# Editing a minibinder against Nakaseomyces acyl carrier protein

Target, acyl carrier protein from Nakaseomyces: MFSRLVPRLATRALIPSTVIARPMLVTPMLMRQYSVKSKDEISQKLIEVVKNFVKGESSQNVTADSKFHKDLGLDSLDTVELIVSIEEEFDTEIPDDVADRLTSIRETIDYLASQKN

Starting binder, 92 residues: SNEEEAAAALAELMELYREVTEKIAGIIEAAKGLEPDDRKFVFRVARDLSRKVTKIVRYAMRENSADAFRRAIRAIKRDYREAIKEIRARLQ

This is the structural model for those sequences.
Amino acid sequence: MFSRLVPRLATRALIPSTVIARPMLVTPMLMRQYSVKSKDEISQKLIEVVKNFVKGESSQNVTADSKFHKDLGLDSLDTVELIVSIEEEFDTEIPDDVADRLTSIRETIDYLASQKN
Amino acid sequence: SNEEEAAAALAELMELYREVTEKIAGIIEAAKGLEPDDRKFVFRVARDLSRKVTKIVRYAMRENSADAFRRAIRAIKRDYREAIKEIRARLQ
Repeated sequence: MFSRLVPRLATRALIPSTVIARPMLVTPMLMRQYSVKSKDEISQKLIEVVKNFVKGESSQNVTADSKFHKDLGLDSLDTVELIVSIEEEFDTEIPDDVADRLTSIRETIDYLASQKN
Repeated sequence: SNEEEAAAALAELMELYREVTEKIAGIIEAAKGLEPDDRKFVFRVARDLSRKVTKIVRYAMRENSADAFRRAIRAIKRDYREAIKEIRARLQ
């Protein structure tokens, strides 16, 4: 029954999850101050969050237009973890159906701006 | 076609299944460095997630339809997100 499609448990070297060590919001006051002008501020903060999440050489490729998979090499579950990190840093909740559609920093900026944060 | 649509959704599901299996193994390995009570908690979350994912995939394979594969993909992502949130909340 091996059948081509059964995944194998990987015994690869441990990749530390950024989830474990990431503390809470660092500047919650700043992120709440502007609804309309804050689109640029949301962009700057989001880029920083994504840079911290991807670490290493991929962090040099992070721009407001970066696509999570194509440009940053994130797989589907990396994106799930990134969204959790974004929720914590922006002190917000992103509904599952929205989170499943977010594929880029630009889309995430637009969503966060629409939420008045 | 429906057959092409189902094949694409199945391929996506199987890739996700591979990915989540690797993530679970990584979580288990990382947890070995935790204090015993925290390690026990994380092991339990990881094992529960593994069991749920395996069940989701098996049910989707039995139904063998694009809709079943898509539902499985969404369910696996949701369960993974919940597991990650549980672990983060515990270890803060």

The site was a largely helical patch where the target's hydrophobic L77, V80 and V84 lay among the acidic D75, D78, E81, E87, E88 and D96. The binder met it with helices 1 and 3. All structures, and all gains and losses in binding, were computed rather than measured. Each trial edited the current lead, initially the starting binder.

## Trial 1: K23->F/L91->V/Q92->K

Binder K23, in helix 1, formed salt bridges with target D75 and D78 and lay against L77. Near the binder's end, L91 had no lasting contact and Q92 grazed target E88.

The verdict was a greatly impaired binder in the prediction. No reliable pose emerged. Phenylalanine cannot pair with the two aspartates, a plausible cause, though the edits were not separated.

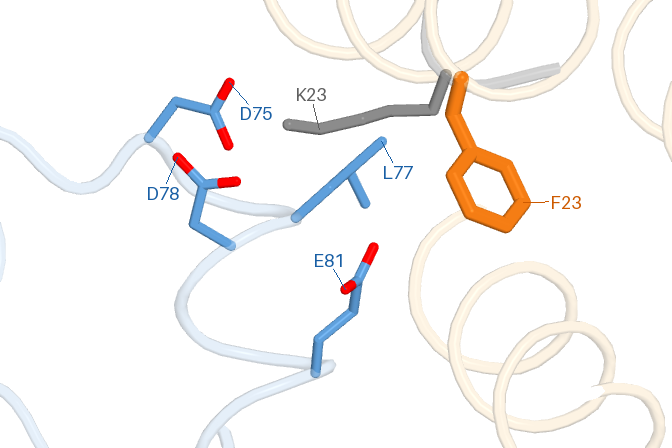
K23->F laid onto the earlier pose near target D75, L77, D78 and E81, with the old side chain gray, the new one orange and target residues blue. Throughout, dashed lines are the polar contacts of just the one model drawn; only those that persist from model to model count as bonds in the text.

## Trial 2: L10->M/L16->P/Y80->F

In helix 1, binder L10 was off the interface and L16 touched target L77. Binder Y80, in helix 3, packed against target L77, V80 and E81 and hydrogen-bonded to E81.

Against the current lead, the variant was predicted to bind far more weakly. Its placement was uncertain. Proline may have disrupted helix 1, and phenylalanine lacks tyrosine's hydrogen-bonding hydroxyl.

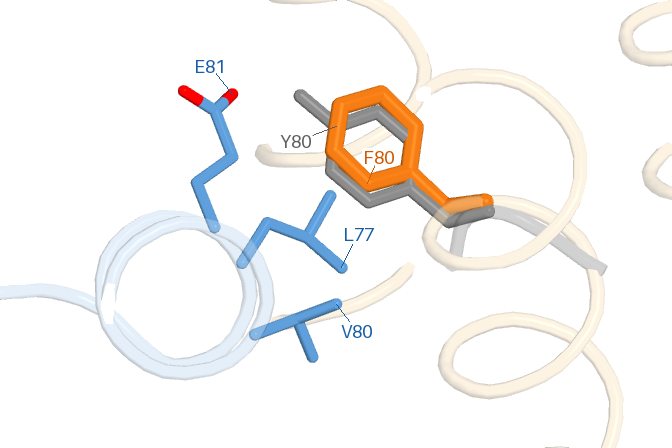
Y80->F laid onto the earlier pose near target L77, V80 and E81.

## Trial 3: Y80->L/I84->V

Binder Y80 spanned target L77, V80 and E81, while I84, one turn along, rested on target E81.

Modelled association was strongly disfavored. The variant found no convincing pose. Two smaller side chains probably left the middle of the interface underfilled, with no hydroxyl for target E81.

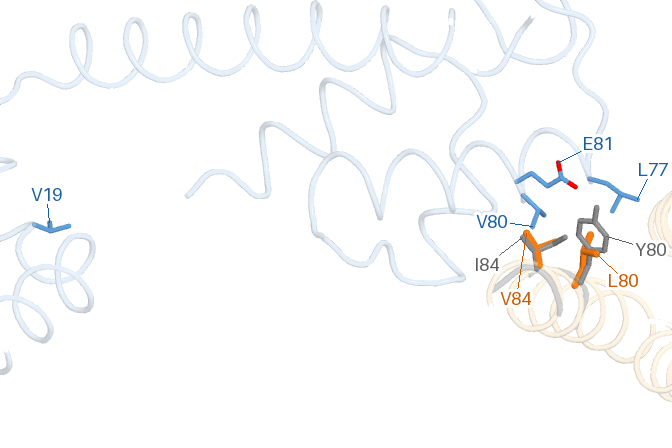
Y80->L/I84->V with target V19, L77, V80 and E81.

## Trial 4: R70->E

Binder R70, in helix 3, made no steady contact with the target.

The computed verdict was an equivalent binder, and the edit was not kept. The pose shifted, but E70 also stayed clear of the target, which probably made the charge reversal tolerable.

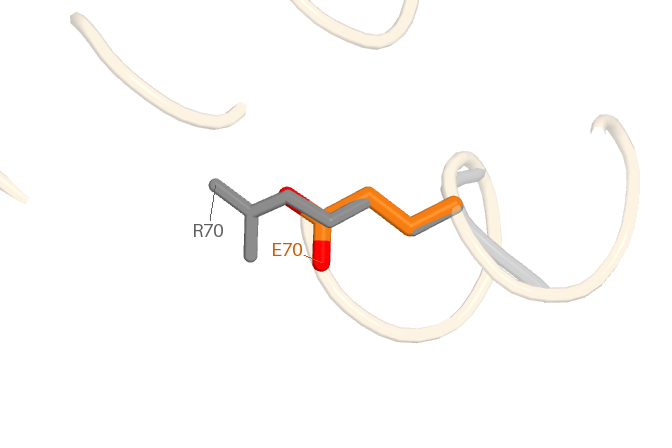
R70->E with the old binder laid onto the new pose and no target residue close enough to draw.

## Trial 5: E29->D/R78->M/R81->K

Binder E29, in helix 1, had no target partner. In helix 3, R78 brushed target D96, while R81 bridged to D96 and packed against target V80.

This variant was expected to bind much more weakly than the current lead. It could not be placed with confidence. Losing the positive charge of R78 near target D96 may have mattered, but no single edit could be blamed.

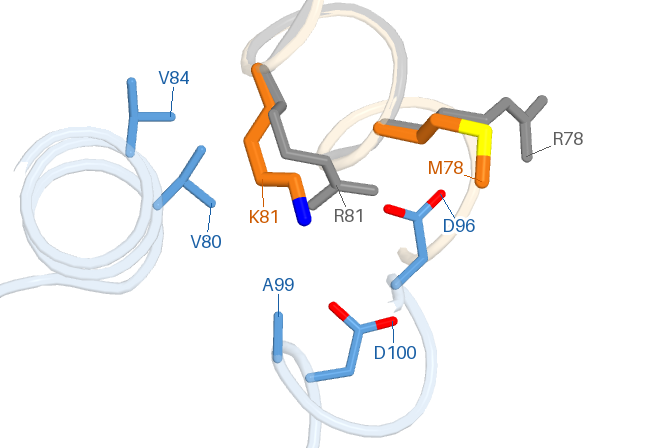
R81->K/R78->M laid onto the earlier pose near target V80, V84, D96 and D100.

## Trial 6: E19->N/R88->E

Binder E19, in helix 1, pressed against the like-charged target D75. Binder R88, in helix 3, touched target V84 and formed a salt bridge with target E88.

Association was heavily disfavored in the model. No dependable pose remained. Turning a salt bridge into a repulsion at position 88 likely outweighed any relief at position 19.

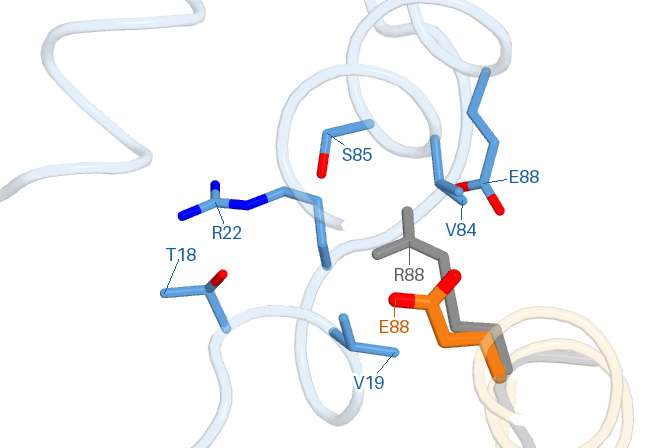
R88->E laid onto the earlier pose near target V84, S85 and E88.

## Trial 7: E19->Q/V20->A/I27->R

Along helix 1, binder E19 sat against target D75, V20 packed on target L77, and I27 had no regular partner.

The prediction was an improved binder, which became the current lead. In a shifted pose, Q19 still touched target D75 and hydrogen-bonded to the backbone of target S76. A20 only skimmed target L77, and R27 gained a salt bridge to target E81. Removing a repulsion and adding a charge pair probably both helped, though neither was tested alone.

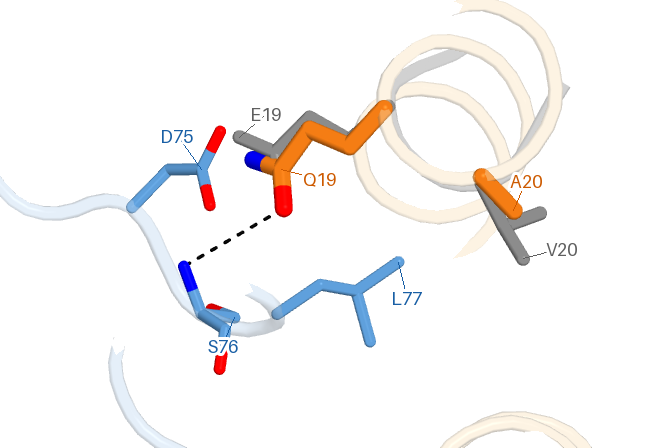
E19->Q/V20->A with target D75, S76 and L77.

## Trial 8: L16->I/R81->K/E82->Q

Binder L16 touched target L77. Binder R81 now packed against target V80 and V84 and bridged to E87 and D96, while its neighbor E82 had no steady contact.

The variant was predicted to bind more tightly and became the current lead. I16 lay against target S76, K81 retained only target V80 and D96, and Q82 stayed unengaged. Binder Q19 added a hydrogen bond to the target's L77 backbone, and binder R88 packed against target E88, although Q92 lost its hydrogen bond to that glutamate.

One fewer negative charge may have suited the acidic site. R81->K had also appeared in trial 5, so it was evidently tolerable in this setting.

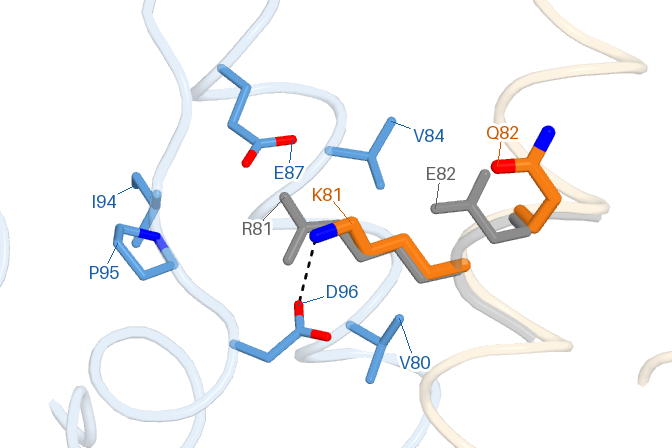
R81->K/E82->Q with target V80, V84, E87 and D96.

## Trial 9: Q19->D/Y80->H/I84->P

Binder Q19 touched target D75 and L77 and hydrogen-bonded to the S76 and L77 backbone. Binder Y80 covered target L77 and V80, and I84 met target E81 and V84.

Computed association was far less favorable than for the current lead. The pose was unresolved. Each edit was suspect: aspartate restored an acid beside target D75, histidine offered less hydrophobic surface, and proline could break helix 3.

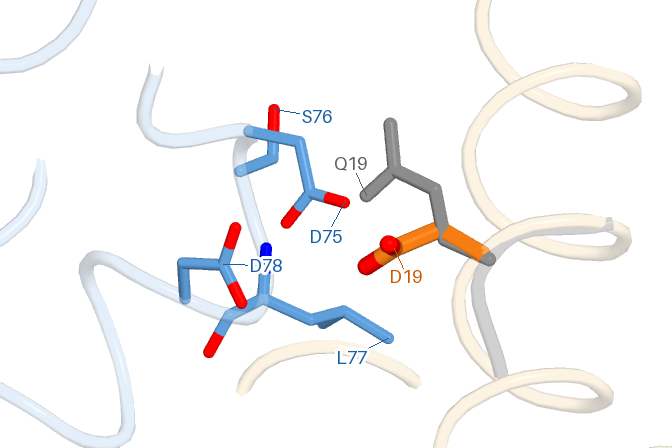
Q19->D laid onto the earlier pose near target D75, S76, L77 and D78.

## Trial 10: I28->R/Y59->D

Neither binder I28, in helix 1, nor Y59, in helix 2, engaged the target steadily.

The modelled verdict was an improved binder, and both edits were carried forward. R28 and D59 were also off the interface, so contacts did not explain the gain.

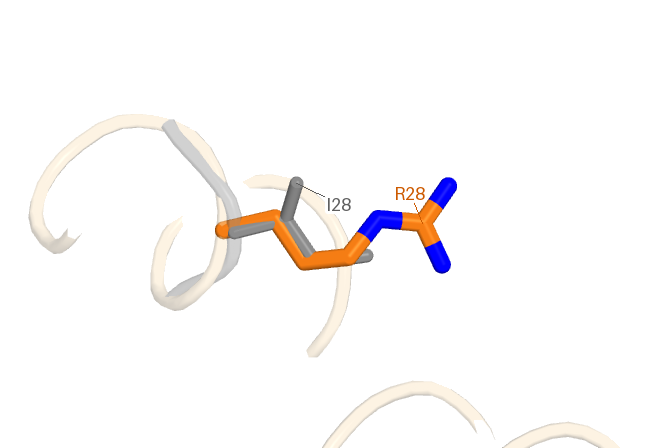
I28->R, with no target residue close enough to draw.

## Trial 11: F43->L

Binder F43, in helix 2, had no persistent target contact.

Variant and current lead were predicted to bind about equally, and F43 stayed. Leucine made no contact either and presumably served as a similar hydrophobic residue.

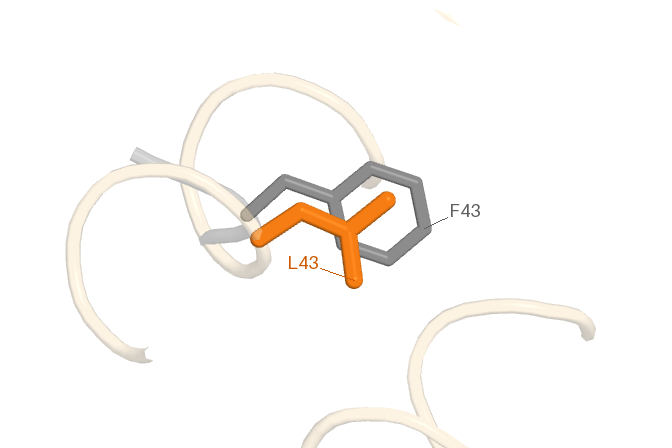
F43->L, with no target residue near enough to show.

## Trial 12: A75->G

Binder A75 lay in helix 3, outside the interface.

Expected association was on par with the current lead, which was retained. G75 gained no contact. Glycine can loosen a helix, but no cost was apparent here.

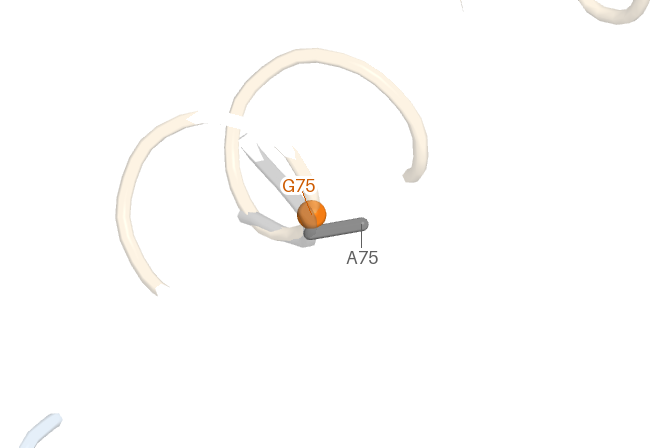
A75->G, with no target residue within drawing range.

## Trial 13: Y80->A/I84->V

Binder Y80 packed against target L77 and V80 and hydrogen-bonded to E81, which binder I84 also touched.

The computed verdict was an impaired binder. A80 scarcely reached target L77 and V80 and lost the hydrogen bond, while V84 touched both target E81 and V84. Losing the tyrosine was the likelier cause, although these contacts did not explain why the penalty was milder than with leucine in trial 3, made on an earlier lead.

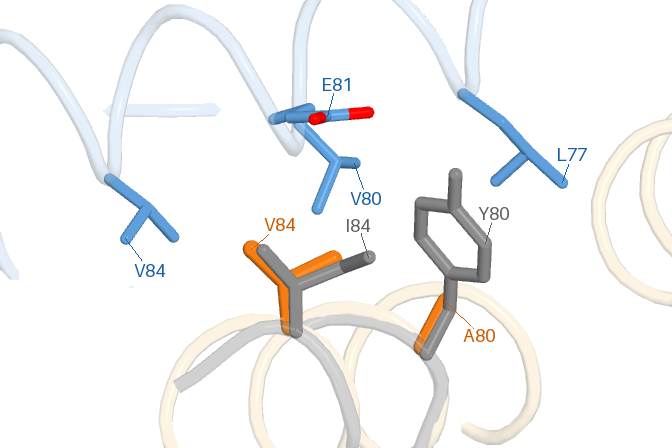
Y80->A/I84->V with target L77, V80, E81 and V84.

## Trial 14: R47->G

Binder R47, in helix 2, had no stable partner on the target.

The variant was predicted to bind more tightly and became the current lead. G47 made no contact either, leaving the gain unexplained by the interface.

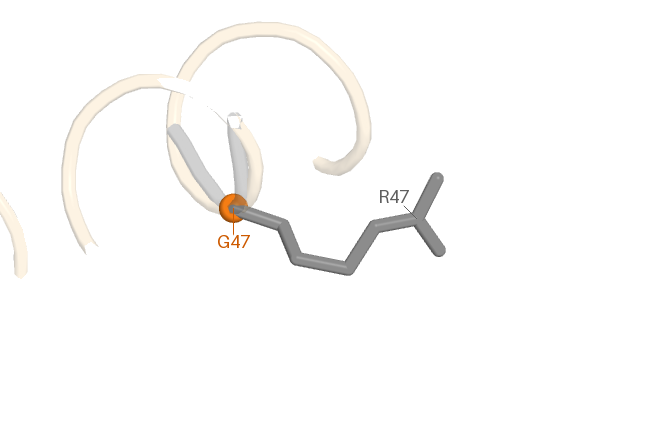
R47->G, with no target residue close enough to draw.

## Trial 15: E15->D

Binder E15, in helix 1, did not consistently touch the target.

Modelled association roughly matched the current lead, so E15 remained. Aspartate kept the charge and stayed out of contact, which probably explained the tie.

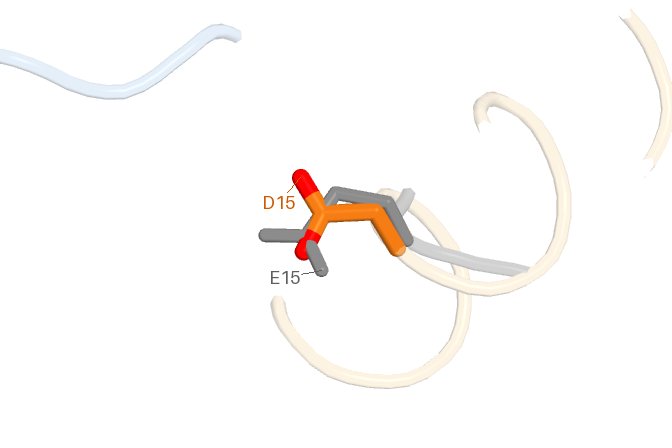
E15->D, with no target residue near enough to show.

## Trial 16: Q19->K/K23->M

Binder Q19 hydrogen-bonded to the backbone of target S76 and L77, and K23 bridged to target D75 and D78. Both packed against L77.

The prediction was a severely impaired binder. K19 took over both salt bridges but lost the backbone hydrogen bonds, and M23 kept only the L77 contact. Binder Y80 lost its packing on target V80. Elsewhere, binder I16 reached target L77, K81 bonded to the target's I94 backbone, and I84 touched target V84. These additions apparently could not replace having glutamine and lysine each in its own role.

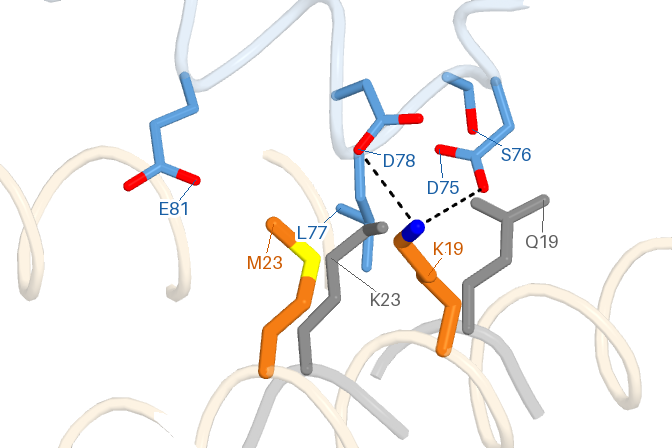
Q19->K/K23->M with target D75, S76, L77, D78 and E81.

## What the target wants

The best design came from trial 14 and carried the edits of trials 7, 8, 10 and 14. It had a confidently modelled interface and was predicted to bind far better than the start.

Final binder: SNEEEAAAALAELMEIYRQATEKIAGRREAAKGLEPDDRKFVFRVAGDLSRKVTKIVRDAMRENSADAFRRAIRAIKRDYKQAIKEIRARLQ

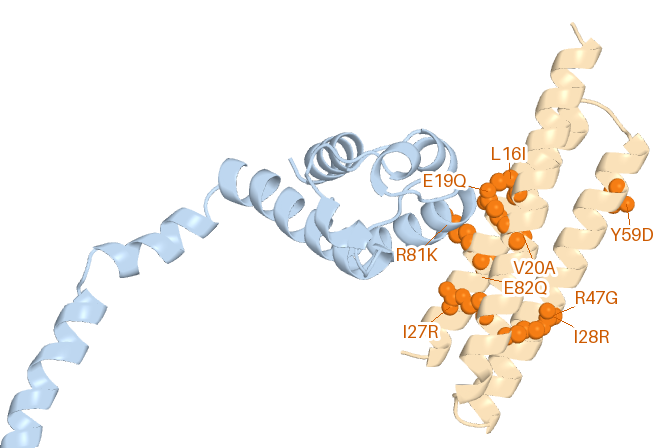
The final complex, with the target pale blue, the binder pale orange and side chains that differ from the start as orange spheres.

The predictions favored a hydrophobic center ringed by positive charge. On binder helix 1, that meant neutral Q19 for the target's S76 and L77 backbone, K23 for target D75 and D78, and R27 for target E81. On helix 3, binder Y80 covered target L77 and V80 and hydrogen-bonded to E81, with I84 packing alongside. Binder K77, K81, K85 and R88 paired with target D100, D96, E87 and E88 respectively, and the three lysines also lay against target V80 or V84.

The predictions argued against acids at binder positions 19 and 88, hydrophobic replacements for K23, any of the tested substitutes for Y80, and proline in the contacting helices. All of these warnings came from combined edits, so each position's share remained an inference.